The site on this helix-turn-helix domain-containing protein from Sphingobacterium posed a mixed chemical problem. One helix displayed positive charges beside small hydroxyl groups, while another offered aromatic rings among charges of both signs. A nanobody had to cover both surfaces without stranding polar groups away from water.

Target: MRRTLMAICRYLIRIIRLLHELKFQITHQETENRRVLCALRDEYADLKQQLSSQVEQETIYRDAEYAMEFIGISESTLARHQRKGQLAVAKIDRGKRYFRQQDLERFKREYWNLPD

Starting nanobody, the first baseline: QVQLVESGGGLAKPGGSLRLSCVATGTISSVSDPGWYRQAPGKDRELVAEIDDDGEIIYADSVKGRFTISRDDAKNAVYLQMSDLKSEDTAVYYCNIIENRKYGGDNRIRGYWGQGTRVTVSS

Both chains are numbered sequentially, with no antibody scheme. Every structure and effect here was computed, and none was measured. Initially, the nanobody's CDR1 and CDR2 loops faced the target's R80, R83 and K84, while CDR3 and the framework lay against its Q86 and the stretch from R106 to W112. Replacements always refer to the nanobody.

## Mutant 1: E50L and N96L

In CDR2, E50 hydrogen-bonded to the target's T77 and formed a salt bridge with its R80. N96, in CDR3, grazed the target's Y111. With leucine at both positions, predicted binding was weaker, so the baseline stayed. No reliable pose emerged, but leucine could not have supplied either of E50's polar interactions.

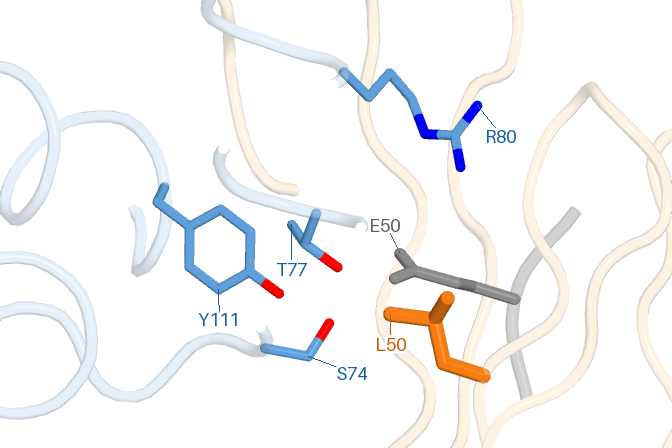
E50L near target S74, T77, R80 and Y111, with the old side chain gray, the new one orange and target residues blue. Only one of the repeated predictions is pictured each time, with dashes for its possible hydrogen bonds; the description keeps to bonds found in a majority of the models.

## Mutant 2: S32T, D33Y and G111D

S32 and D33 in CDR1 held the target's K84 by a hydrogen bond and a salt bridge, respectively. G111 in CDR3 bonded backbone to backbone with the target's E110. Predicted affinity fell sharply, and the mutant was dropped. Its placement was uncertain, though losing an acid near lysine and adding one near glutamate could both have hurt.

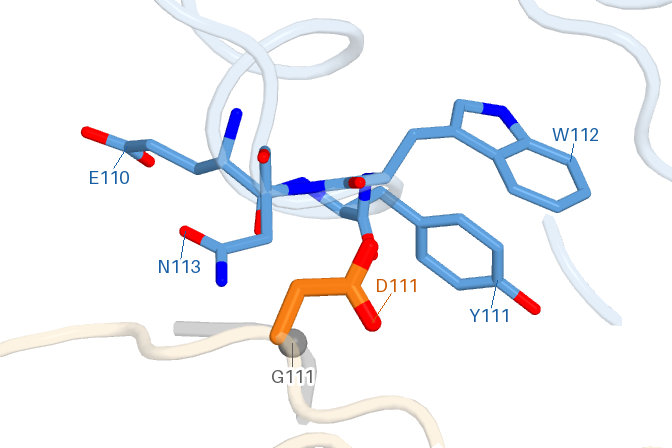
G111D laid onto the baseline pose, beside target E110, Y111, W112 and N113.

## Mutant 3: D53E and R108I

D53 in CDR2 paired with the target's K84. R108 in CDR3 bridged to the target's E110, while also lying near the like charge of its R106. This mutant was less likely to bind, by the model, and was set aside. Without a dependable pose, one can only suspect that the arginine's salt bridge outweighed the repulsion, or that the longer acid fitted poorly.

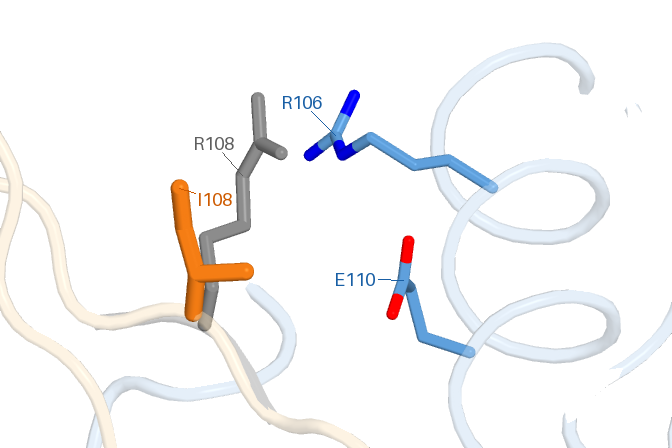
R108I with target R106 and E110.

## Mutant 4: I58L, N96Y and I109Y

I58 in CDR2 rested on the target's S76, and N96 just reached its Y111. I109 in CDR3 nestled among the target's Q86, F107, E110 and Y111. The modelled interaction got much weaker, leaving the baseline in place. The complex was unresolved, but tyrosine may have been too bulky for I109's niche.

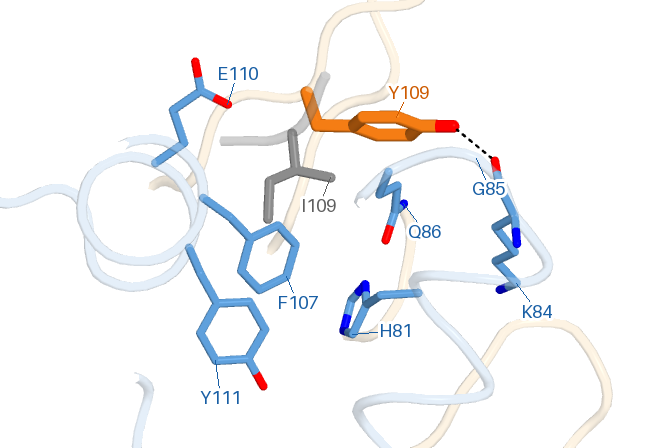
I109Y among target H81, K84, G85, Q86, F107, E110 and Y111.

## Mutant 5: D33M and I58Q

These replacements removed D33's salt bridge to the target's K84 and the isoleucine against its S76. Predicted binding was stronger, and this became the baseline. M33 lay along the target's R80, H81 and K84, Q58 still touched S76, and the nanobody's D52 stopped packing against R80. Methionine may have suited the carbon stems of the basic residues, or glutamine the polar serine.

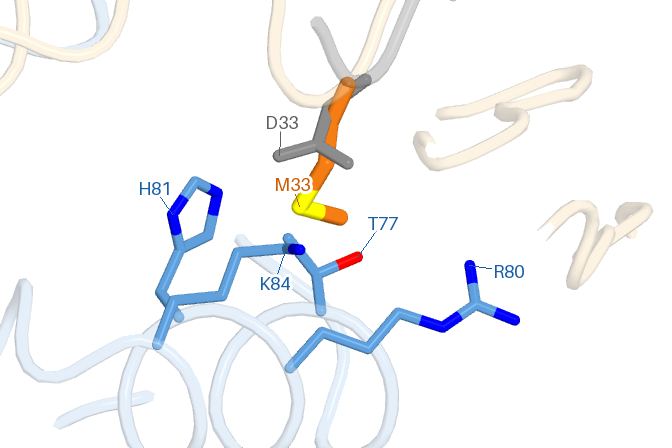
D33M with target T77, R80, H81 and K84.

## Mutant 6: M33N, E56D and G111A

M33 covered the target's R80, H81 and K84, E56 in CDR2 paired with its R80 and R83, and G111 bonded to its E110 backbone. Predicted affinity dropped steeply, so mutant 5 remained the baseline. No convincing pose was found. The shorter side chains might have fallen short of their partners, or alanine might have disturbed the backbone contact.

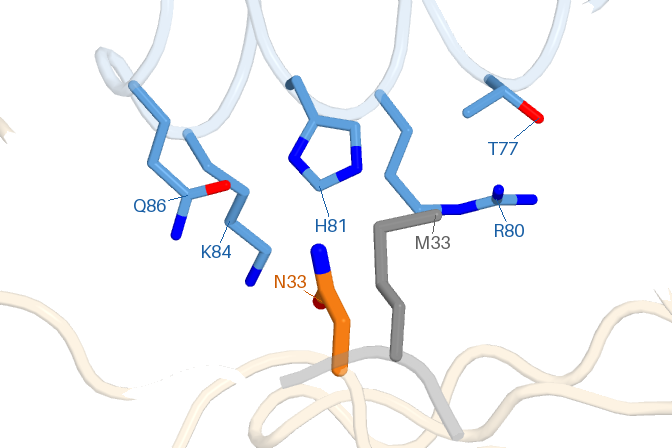
M33N with target T77, R80, H81, K84 and Q86.

## Mutant 7: E50V and R110Y

E50 engaged the target's T77 and R80, whereas R110 in CDR3 only brushed its E110. The model made this pair far less likely to bind, and it was discarded. It could not be placed reliably, but as in mutant 1, a hydrocarbon had displaced an acid with polar partners.

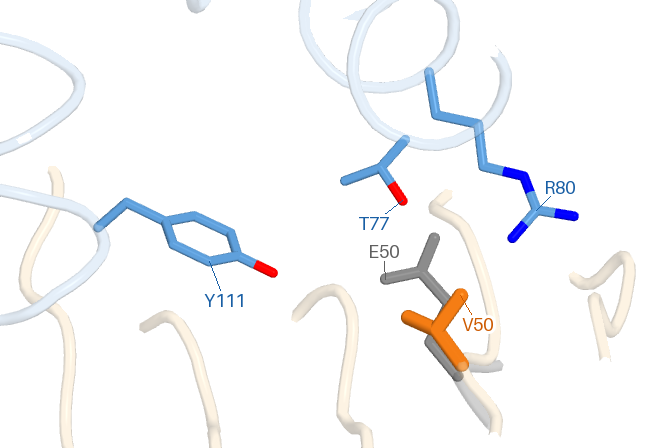
E50V laid onto the baseline pose, near target T77, R80 and Y111.

## Mutant 8: M33D and G111A

The methionine against the target's R80, H81 and K84 reverted to aspartate, and the glycine bonded to its E110 gained a methyl group. Predicted binding was much weaker, with no trustworthy pose, and the baseline held. Since the starting design had docked with D33, suspicion fell on alanine. Glycine permits tight approaches and backbone angles that other residues resist.

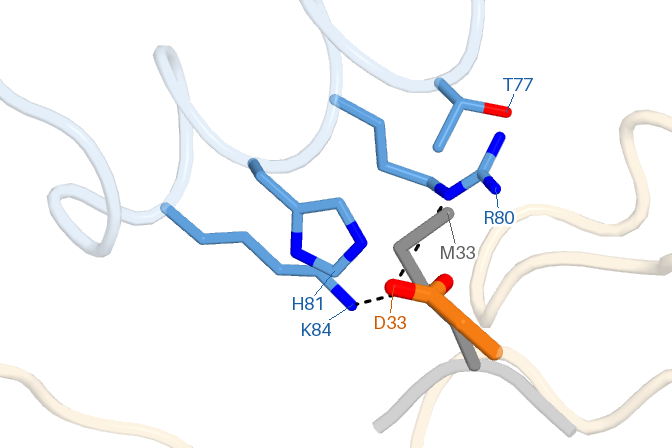
M33D with target T77, R80, H81 and K84.

## Mutant 9: M33D, P34A and D52G

M33 again gave up its packing on the target's R80, H81 and K84. Neighbouring P34 had no consistent contact, and D52 in CDR2 only skimmed R80 and K84. Predicted affinity rose substantially, making this the new baseline.

D33 now formed a salt bridge with the target's R80 and hydrogen bonds with its H81 and Y111. The nanobody's S32 gained a bond to K84, its E50 a bond to Y111, and its D54 packing against R80, although framework residues Y37, R45 and W113 lost some contacts. A34 and G52 touched little or nothing. Removing proline's constraint and a nearby acid plausibly let D33 settle differently, but no replacement was tested alone.

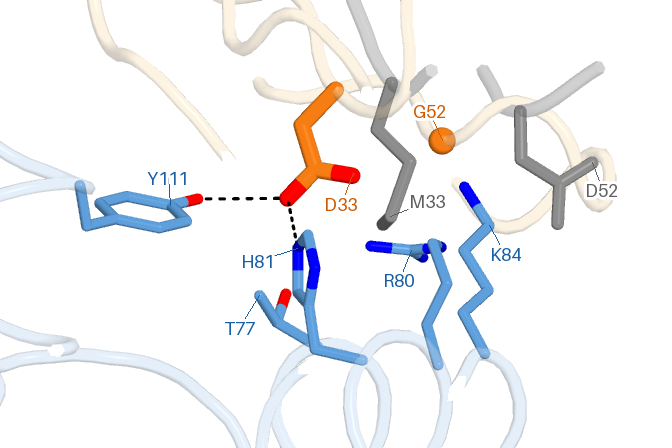
M33D and D52G with target T77, R80, H81, K84 and Y111.

## Mutant 10: S32N and N107D

S32 hydrogen-bonded to the target's K84, while N107 in CDR3 bonded to that lysine's backbone and touched G85. The modelled interaction got weaker, so mutant 9 stayed. N32 reached the target's H81, K84 and Q86, and D107 touched Q86, but both original bonds vanished, along with D33's bond to the target's Y111. Aspartate lacks asparagine's hydrogen-bond donor, which may explain the lost backbone bond.

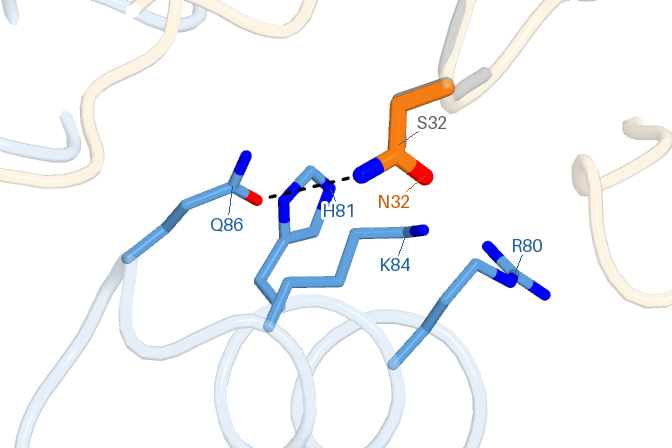
S32N with target R80, H81, K84 and Q86.

## Mutant 11: D53Y and G111Y

Tyrosines replaced the acid paired with the target's K84 and the glycine bonded to its E110. Predicted affinity fell heavily, and neither was kept. The pose was uncertain, but a salt bridge had been forfeited and a ring added where the backbones met.

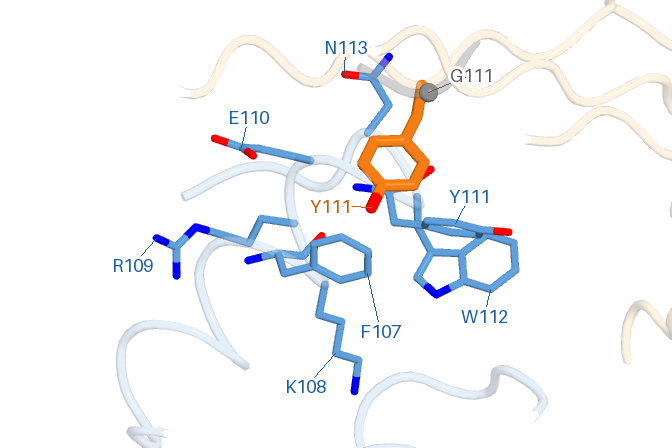
G111Y laid onto the baseline pose, beside target residues F107 through N113.

## Mutant 12: D33Q and G111N

D33 tied together the target's R80, H81 and Y111, and G111 held its E110 backbone. This mutant was much less likely to bind, by the model, and was not retained. Q33 hydrogen-bonded to the same partners but formed no salt bridge. N111 contacted the target's Y111 and N113 instead of E110, and the nanobody's S32 and N100 lost their bonds to K84. The new contacts apparently could not repay these losses.

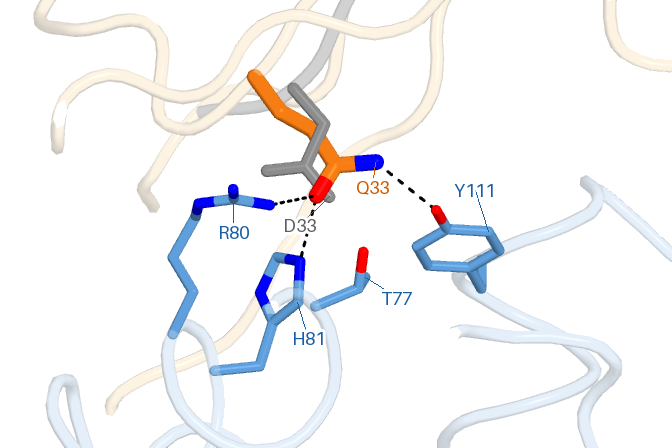
D33Q with target T77, R80, H81 and Y111.

## Mutant 13: D53Y and N107F

D53 and N107 held the target's K84 by its charge and its backbone, respectively. With aromatics at both positions, predicted binding was far weaker, and the baseline stood. Y53 lay against the target's R80 and K84, and F107 against its Q86. Both original interactions disappeared, as did S32's bond to K84, suggesting that this lysine needed polar partners more than cover.

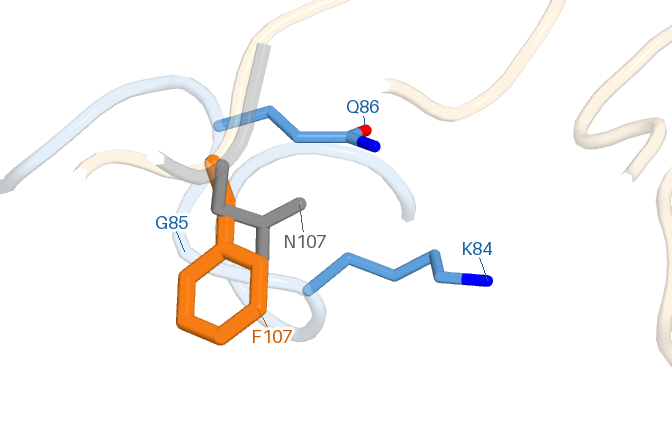
N107F with target K84, G85 and Q86.

## Mutant 14: N107Y, I109K and G111T

In CDR3, N107 bonded to the target's K84 backbone, I109 filled the niche by its F107 and Y111, and G111 bonded to its E110. The modelled interaction weakened greatly, and the mutant was rejected. No pose was dependable, though burying lysine beside aromatic rings could have been one cost.

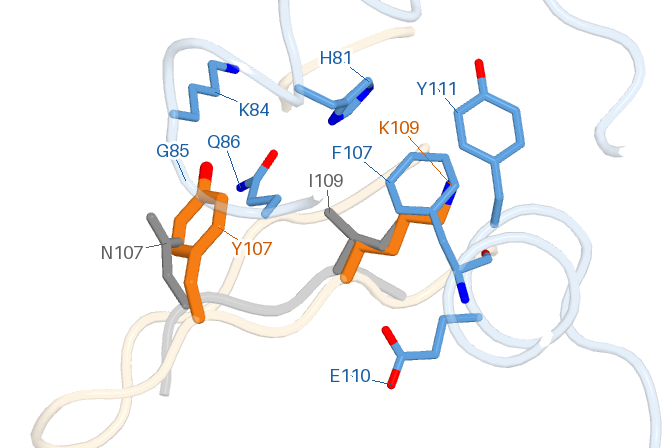
I109K and N107Y laid onto the baseline pose, near target H81, K84, G85, Q86, F107, E110 and Y111.

## Mutant 15: E50Y, D54W and G111L

E50 hydrogen-bonded to the target's T77 and Y111, D54 in CDR2 bridged its R80 and R83, and G111 met its E110 backbone. Predicted affinity fell a long way, so the baseline was unchanged. With placement uncertain, the lost acids and the added bulk were both plausible causes.

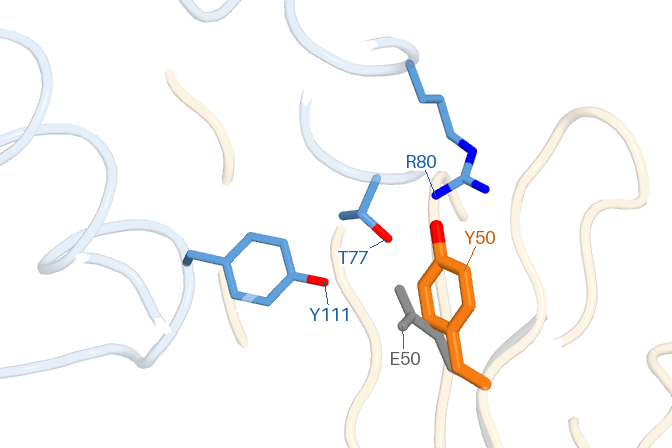
E50Y laid onto the baseline pose, near target T77, R80 and Y111.

## Mutant 16: I98V and G111W

I98 in CDR3 leaned on the target's Y111, and G111 bonded to its E110. Predicted binding was much weaker, and these replacements were dropped. The model found no reliable pose. Valine trimmed just one carbon, so tryptophan seemed the likelier disruption.

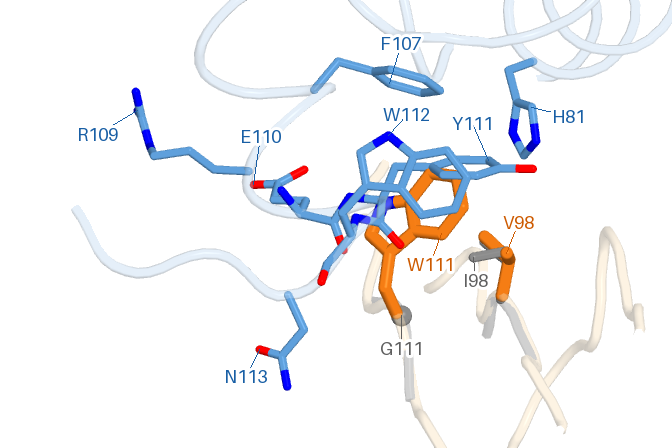
G111W and I98V laid onto the baseline pose, near target H81, F107 and R109 through N113.

## What the target wanted

Mutant 9 was the best design, with a confidently modelled interface and far stronger predicted binding than the start. It differed by P34A, D52G and I58Q.

Final nanobody: QVQLVESGGGLAKPGGSLRLSCVATGTISSVSDAGWYRQAPGKDRELVAEIGDDGEIQYADSVKGRFTISRDDAKNAVYLQMSDLKSEDTAVYYCNIIENRKYGGDNRIRGYWGQGTRVTVSS

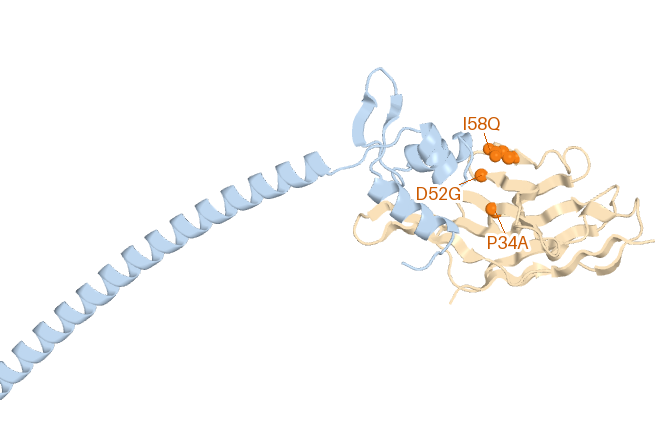
The final complex, with the target pale blue, the nanobody pale orange and side chains that differ from the start as orange spheres.

The predictions favored acids facing the basic helix: nanobody D33 and D54 at the target's R80, D54 also at R83, D53 at K84, and E50 bonding to T77 and Y111. Neutral polar groups completed that face, with the nanobody's S32, N100 and N107 around K84, and its Q58 bonding to S74 and S76. Nearby, the small A34 and G52 may have given the loops room to adjust.

On the aromatic side, the favored design set I98 and I109 against the target's Y111, Y37 and W113 against its W112, and R108 opposite its E110. Every mutant that replaced the nanobody's G111 had much weaker predicted binding, although each carried other replacements too. The predictions therefore favored keeping that glycine, avoiding bulk or charge at I109, and leaving the polar partners of T77 and K84 intact instead of covering that helix with rings.